Designing a minibinder against a Bacteroidota peroxiredoxin

The starting design is a 94-residue helical minibinder that lays its first two helices across a loop-rich face of a peroxiredoxin from Bacteroidota. All structures and outcomes here are computed predictions rather than measurements, and real binding may differ.

Starting design: GEDEVEKEMAKEYFQEQLKLFKELIEKPTNPEFYEELKIMLKQFKMMAEGNPEVAKKLKEMIKKAKNLPKEELLELFKKAYEVMEEFVKEVMKQ

Target: MSLQKGDKAPDFKLFNTEKKEVSLEDFKGKNLIIHFFPLAFTGVCTTQLCTMRDNIEYYTRLNAEVLGVSIDSIFSLGKFRSEQNYTFDLLSDFNKKMIQDYGVFCENFVFGMNGVAKRAAFVIDKDGTIQYAEVLESAGNLPDFGAIKATLESL

Co-folded model of the target and the binder:
Amino acid sequence: MSLQKGDKAPDFKLFNTEKKEVSLEDFKGKNLIIHFFPLAFTGVCTTQLCTMRDNIEYYTRLNAEVLGVSIDSIFSLGKFRSEQNYTFDLLSDFNKKMIQDYGVFCENFVFGMNGVAKRAAFVIDKDGTIQYAEVLESAGNLPDFGAIKATLESL
Amino acid sequence: GEDEVEKEMAKEYFQEQLKLFKELIEKPTNPEFYEELKIMLKQFKMMAEGNPEVAKKLKEMIKKAKNLPKEELLELFKKAYEVMEEFVKEVMKQ
Repeated sequence: MSLQKGDKAPDFKLFNTEKKEVSLEDFKGKNLIIHFFPLAFTGVCTTQLCTMRDNIEYYTRLNAEVLGVSIDSIFSLGKFRSEQNYTFDLLSDFNKKMIQDYGVFCENFVFGMNGVAKRAAFVIDKDGTIQYAEVLESAGNLPDFGAIKATLESL
Repeated sequence: GEDEVEKEMAKEYFQEQLKLFKELIEKPTNPEFYEELKIMLKQFKMMAEGNPEVAKKLKEMIKKAKNLPKEELLELFKKAYEVMEEFVKEVMKQ
């Protein structure tokens, strides 16, 4: 069943690239933008995350934090984050629990890979309620950053 | 279309992971790199899930890495690299 506006955001507890645990509870009282992407080091995910990086000051003014999540290991995400100079956390969902709980699990990805994250974006408000949910079925498409912006401005 | 986008994405990813693993092997002087290589080995198994023969080999190597003395781990990782280099080469033909 797909998550939608009004749903309580599922919990998560994952390691960031500095080997520190990050959970939904850490963002209580702040808006949270979560971006899911299939695989690090690829062109579309780089465009997605660079757009987040380039807007970070705007998100901060709207009391919003940003996270990127994929099934990559914390080592691979650390290299990706460093090479691209991202200033927000990337979380490793290596065990694929969060992508299942958020309904973004892509079964039977190419070459027989079992389960990557679909590209997706969620906005979670200060109380942990989903205010925007976009799950993309095509890995080549980007989330609607304009809609994300409009959602944040309405909170 | 969309299958082609996903295949190209996966090919980029596989090549980058292979490159990163090789770079770690080439810096073998620090005990912490063994834990990074063990993590990458599990990531290799995930990448190769669609090839049962390769996945089985990687699963066995992951088990060995848990119990193998440090002085033997580098040779295990070099063998894992060779397995994955051949796997990625075959993926690139598709």

On helix 1, binder K7, A10, K11 and F14 gather around target F111. Binder M9 and Y13 cover target P38, L39 and T42, and binder Q17 hydrogen-bonds to target S76. Helix 2 crosses target F75 and F94, with binder Q43 bonding to target S73 and S76. In the following loop, binder E49 and G50 hold the target backbone at N114 and G112. Each trial makes substitutions in the running best, initially this design.

Trial 1, E2->T/M40->S/Q43->H, is expected to make little difference. Binder H43 loses the hydrogen bond to target S76 but keeps one to target S73 and rests against target D72 and F94, which may compensate. Binder S40 only grazes target F75, and T2 has no lasting contact.

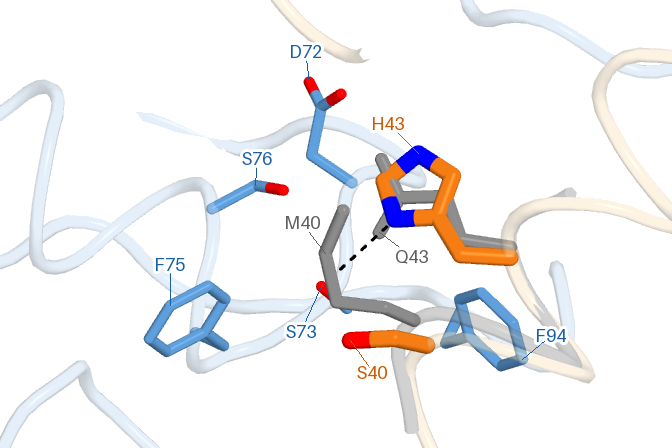
Q43->H and M40->S beside target D72, S73, F75, S76 and F94, with old side chains in gray, new ones in orange and target residues in blue. In every panel, a dashed line is a polar contact in that particular model; the text follows the consensus of the predictions, so the two can differ.

Trial 2, E6->Y/Q17->G/E49->T, is predicted to destabilize the complex severely. Binder Y6 keeps its neighbors and adds a hydrogen bond to the backbone of target E137. However, binder G17 cannot reach target S76, and T49 gives up both the salt bridge to target K96 and the bond to target N114. These losses are plausible causes, and glycine may also loosen helix 1.

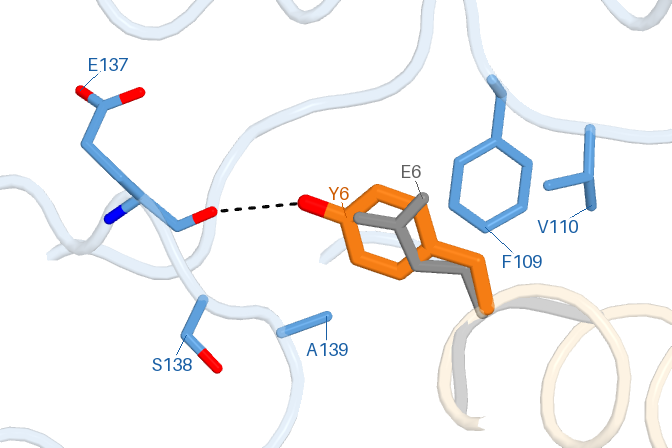
E6->Y with target F109, V110, E137, S138 and A139.

In trial 3, M40->Y/G50->L is expected to hurt. Binder Y40 trades contact with target F75 for a hydrogen bond to target S76. Binder L50 leans on target G112 without the backbone hydrogen bond that glycine makes, and binder E49 loses its bond to target N114. Leucine may distort this loop, though the tyrosine could share the blame.

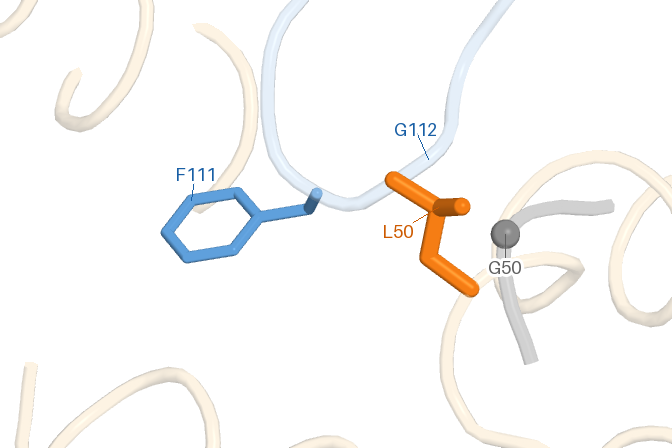
G50->L beside target F111 and G112.

Trial 4 makes E36->A alone, and predicted stability is about the same. Alanine still touches the ring of target F75, suggesting that this contact needs only the carbon atoms near the binder's backbone and owes little to the charge.

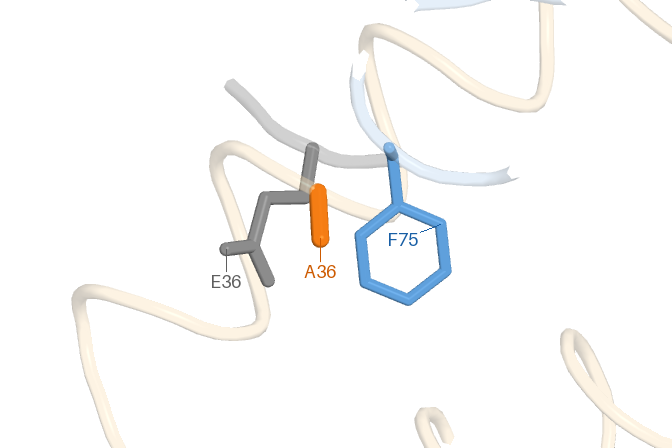
E36->A next to target F75.

E16->D, in trial 5, is predicted to destabilize the complex. The shorter acid stays against target F41 and no longer sits close to the like charge of target E83, while binder E12 slips off target T42. Easing repulsion ought to be favorable, so the contacts give no clear explanation. Aspartate's poor fit to a helix is one possibility.

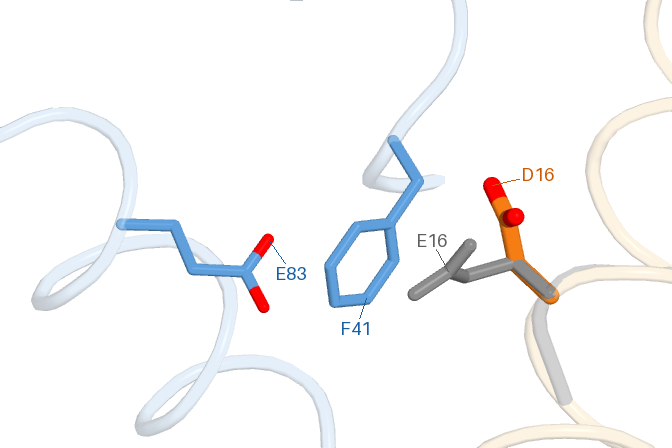
E16->D with target F41 and E83.

In trial 6, E36->Q is expected to neither help nor hurt. Glutamine lies against target F75 as glutamate and alanine do, reinforcing the view that binder position 36 is tolerant. A salt bridge appears between binder E32 and target K19 without evident benefit.

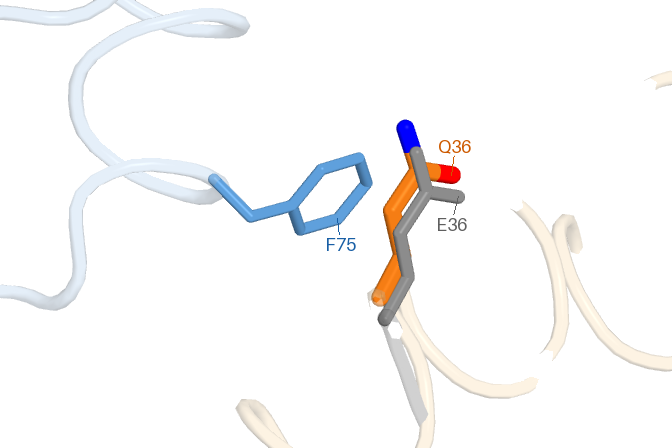
E36->Q next to target F75.

Trial 7, E2->Y/K11->Y/E49->S, leaves predicted stability essentially unchanged. Binder Y2 reaches target V110 and F111, and Y11 retains the contact with target F111. Binder S49 loses the salt bridge to target K96 but hydrogen-bonds to the target backbone at G112 and N114. Holding that backbone may matter more than pairing the charges, although the tyrosines could be masking a cost.

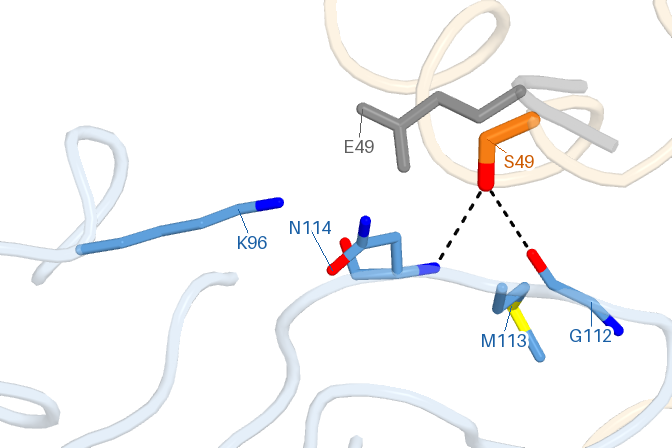
E49->S with target K96, G112, M113 and N114.

For trial 8, Q17->R/E49->Q, the expected effect is neutral. Binder R17 preserves the hydrogen bond to target S76 and adds contact with target F41. Binder Q49 drops the salt bridge but still bonds to the backbone of target N114. Both positions seem able to accept another polar side chain when these hydrogen bonds survive.

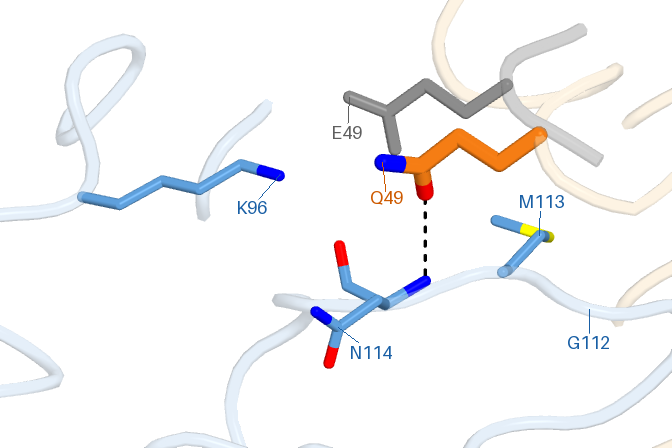
E49->Q with target K96, G112, M113 and N114.

Trial 9, A10->P/E12->R, is expected to hurt badly. Binder P10 touches target F109 and V110 as well as F111, while R12 leaves target T42 and only brushes target F41. Nearby, binder E6 and M9 lose contact with target V110 and A139, respectively. Proline lacks the backbone amide hydrogen that a helix relies on, so distortion of helix 1 is a likely cause, though arginine's share cannot be separated.

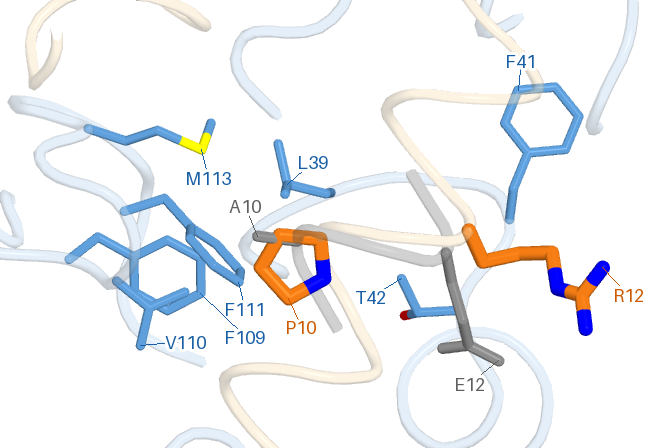
A10->P and E12->R with target F41, T42, F109, V110 and F111.

Trial 10, Q43->E, is predicted to stabilize the complex. Binder E43 keeps the hydrogen bonds to target S76 and to both the side chain and backbone of target S73, and it now fits against target S73 and F94. Binder Y13 also gains contact with target F41. A carboxylate is a strong acceptor for hydroxyl and backbone amide groups, which probably outweighs the nearby negative charge of target D72. This design replaces the start as the running best.

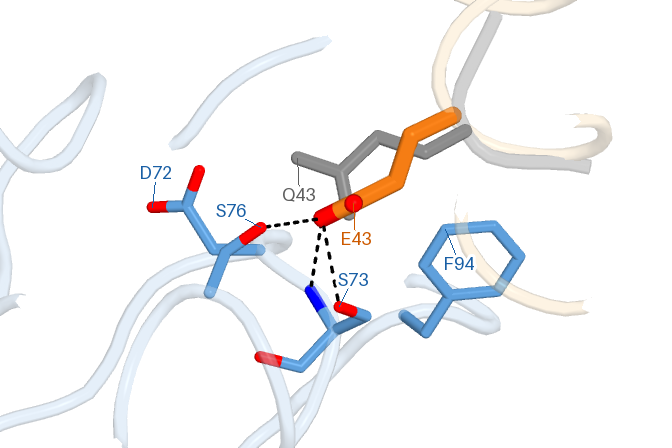
Q43->E among target D72, S73, S76 and F94.

In trial 11, Q17->T/E49->S is predicted to destabilize the complex greatly. Binder T17 no longer hydrogen-bonds to target S76, and S49 this time fails to bond to the backbone of target N114. Binder Y13 also loses its bond to target D72. Because serine at 49 is tolerated in trial 7, suspicion falls on the shortened residue 17. Still, both positions lose their hydrogen bonds together, as in trial 2, so neither is isolated as the cause.

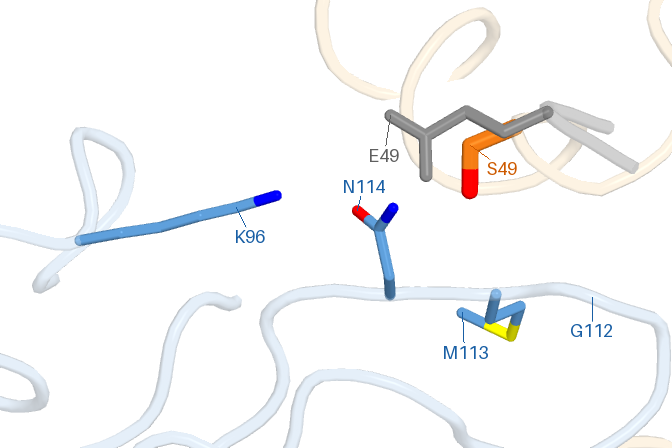
E49->S beside target K96, G112, M113 and N114.

Trial 12, E12->A/L20->F, is expected to have no appreciable effect. Binder A12 gives up glutamate's contact with target T42 and its hydrogen bond to the backbone of target G43. Binder F20 stays on target K79 and reaches target F75, while binder G50 loses its bond to target G112. The gain and losses may cancel, or each may be minor.

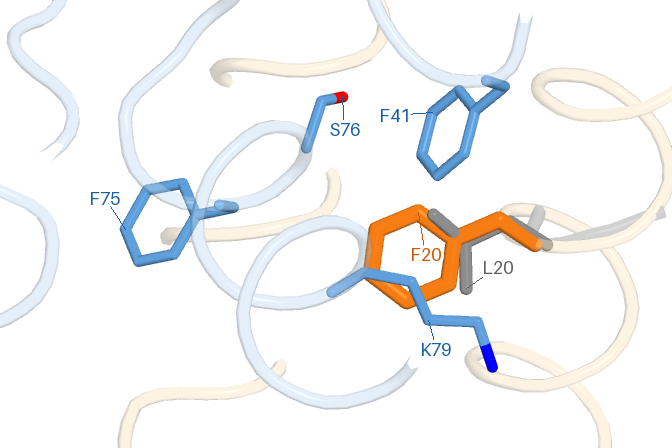
L20->F with target F41, F75, S76 and K79.

E6->R/E43->W, in trial 13, is expected to hurt. Binder R6 bonds to the target backbone at F109 instead of A139. Binder W43 spreads over target I71, D72, S73 and F94 but makes none of glutamate's hydrogen bonds, and binder K42 and M46 lose their contacts with target F94 and I71. Bulk appears a poor replacement for bonding to the target's serines, though the arginine may contribute.

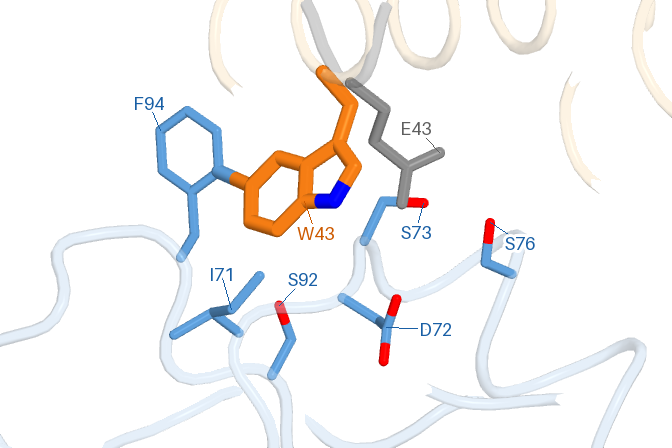
E43->W among target I71, D72, S73, S76 and F94.

Trial 14 makes E12->M, which is predicted to destabilize the complex. Methionine lies against target F41 and T42 but loses the hydrogen bond to target G43, and binder E6 loses its bond to target A139. Both bonds also vanish in trial 12 at no net cost, so their loss is an incomplete explanation. A long nonpolar side chain may fit poorly here, or binder F20 may compensate in that trial.

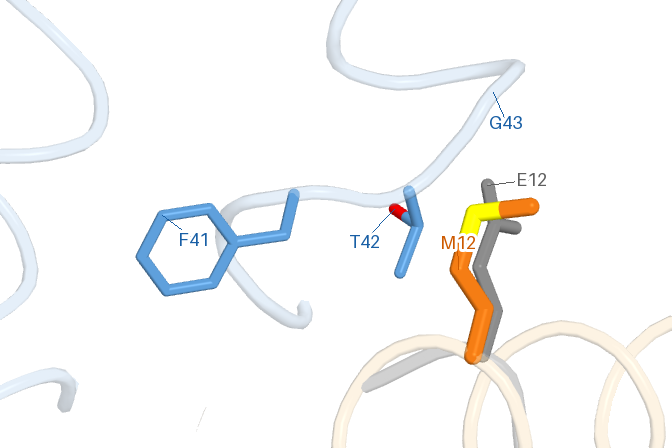
E12->M with target F41, T42 and G43.

In trial 15, E6->Q/E16->K is expected to help. Binder K16 keeps the contact with target F41 and forms a salt bridge to target E83, where the starting design places a like charge. Binder Q6 stays on target F109 and V110 but releases target A139, which binder E2 and V5 take up, with E2 also bonding to target S138. The charge pairing is an appealing explanation, but the rearranged start of helix 1 may matter too. Both substitutions join Q43->E in the running best.

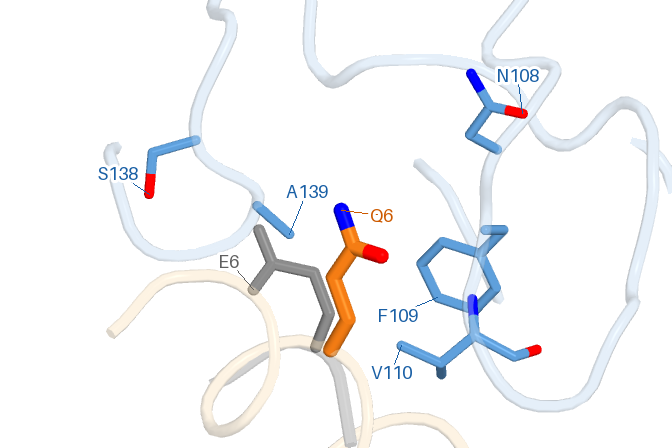
E6->Q with target F109, V110, S138 and A139.

Trial 16, Y13->H/N30->S/M40->H, is predicted to stabilize the complex. Binder H13 remains against target L39, leaves target F41 and D72, and hydrogen-bonds to the backbone of target A40. Binder H40 only skims target S73, F75 and S76, while binder I39 and M46 gain contact with target F75 and F94, respectively. Binder residue 30 has no stable target contact in either form. The new backbone bond and the resettled helix 2 could each contribute, and all three substitutions are carried forward.

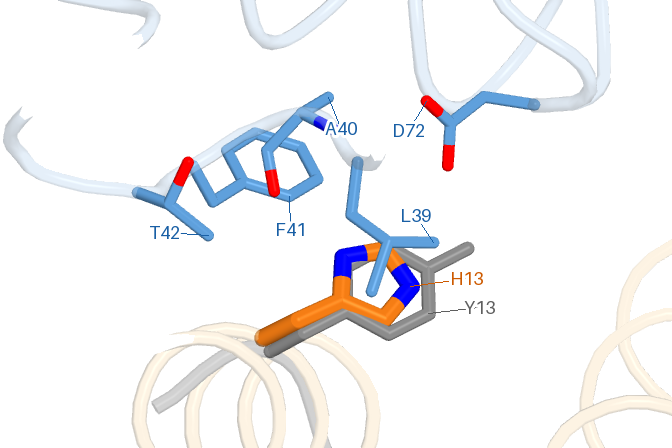
Y13->H with target L39, A40, F41, T42 and D72.

Trial 17, A10->W/E12->F/E36->V, is expected to hurt. Binder W10 extends over target F109, V110 and F111, but binder Q6 loses a hydrogen bond to the backbone of target V110, and binder F14 parts from target M113. Binder F12, like methionine, touches target F41 and T42 without bonding to target G43, and V36 stays on target F75. Crowding at position 10 or nonpolar bulk at 12 seems a likelier cause than the change at the tolerant position 36.

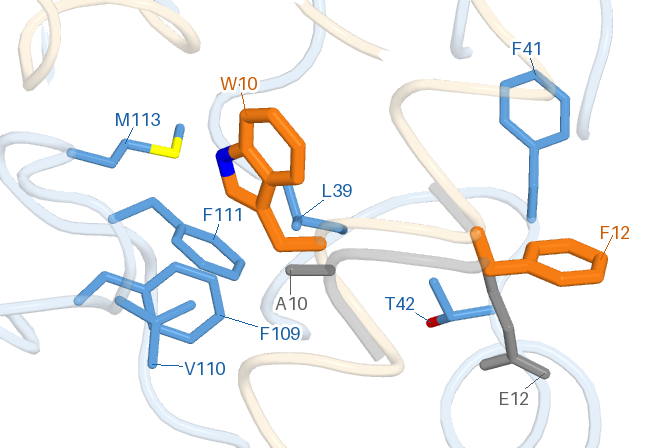
A10->W and E12->F with target F41, T42, F109, V110, F111 and M113.

The best design overall comes from trial 16. It carries E6->Q/Y13->H/E16->K/N30->S/M40->H/Q43->E and is predicted to form a far more stable complex than the start, with a confidently modelled interface.

Final design: GEDEVQKEMAKEHFQKQLKLFKELIEKPTSPEFYEELKIHLKEFKMMAEGNPEVAKKLKEMIKKAKNLPKEELLELFKKAYEVMEEFVKEVMKQ

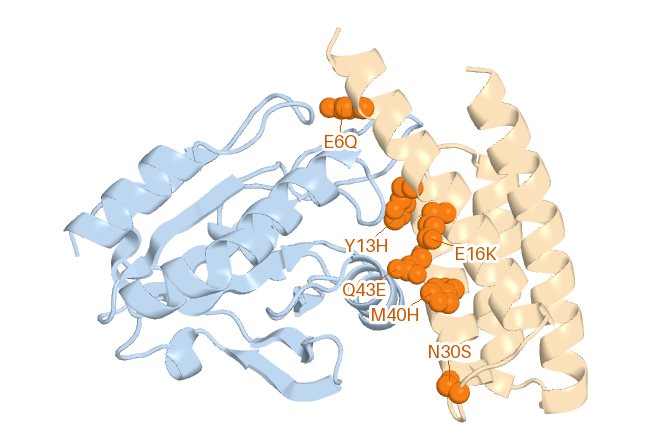
The final complex, with the target in pale blue, the binder in pale orange and side chains that differ from the start as orange spheres.

For this target, the predictions favor a binder that covers the exposed aromatic rings and supplies well-placed polar partners between them. Binder K7, A10, K11 and F14, joined by V91 and Q94, surround target F111, while helix 2 covers target F75 and F94. The clearest single preference is glutamate at binder position 43, facing target S73 and S76. With less certainty, since they come from combined substitutions, the predictions favor a long polar side chain at 17 that reaches target S76, lysine at 16 opposite target E83, histidine at 13 beside the backbone of target A40, and a polar residue at 49 that bonds to the backbone of target N114. Binder position 36 is permissive, and the salt bridge to target K96 appears dispensable.

The predictions disfavor aspartate at binder position 16 and methionine at 12. They also go against combinations containing proline or tryptophan at 10, glycine or threonine at 17, tryptophan at 43 or leucine at 50. Added bulk is not expected to repay the loss of the hydrogen bonds to the target's serines and loop backbone.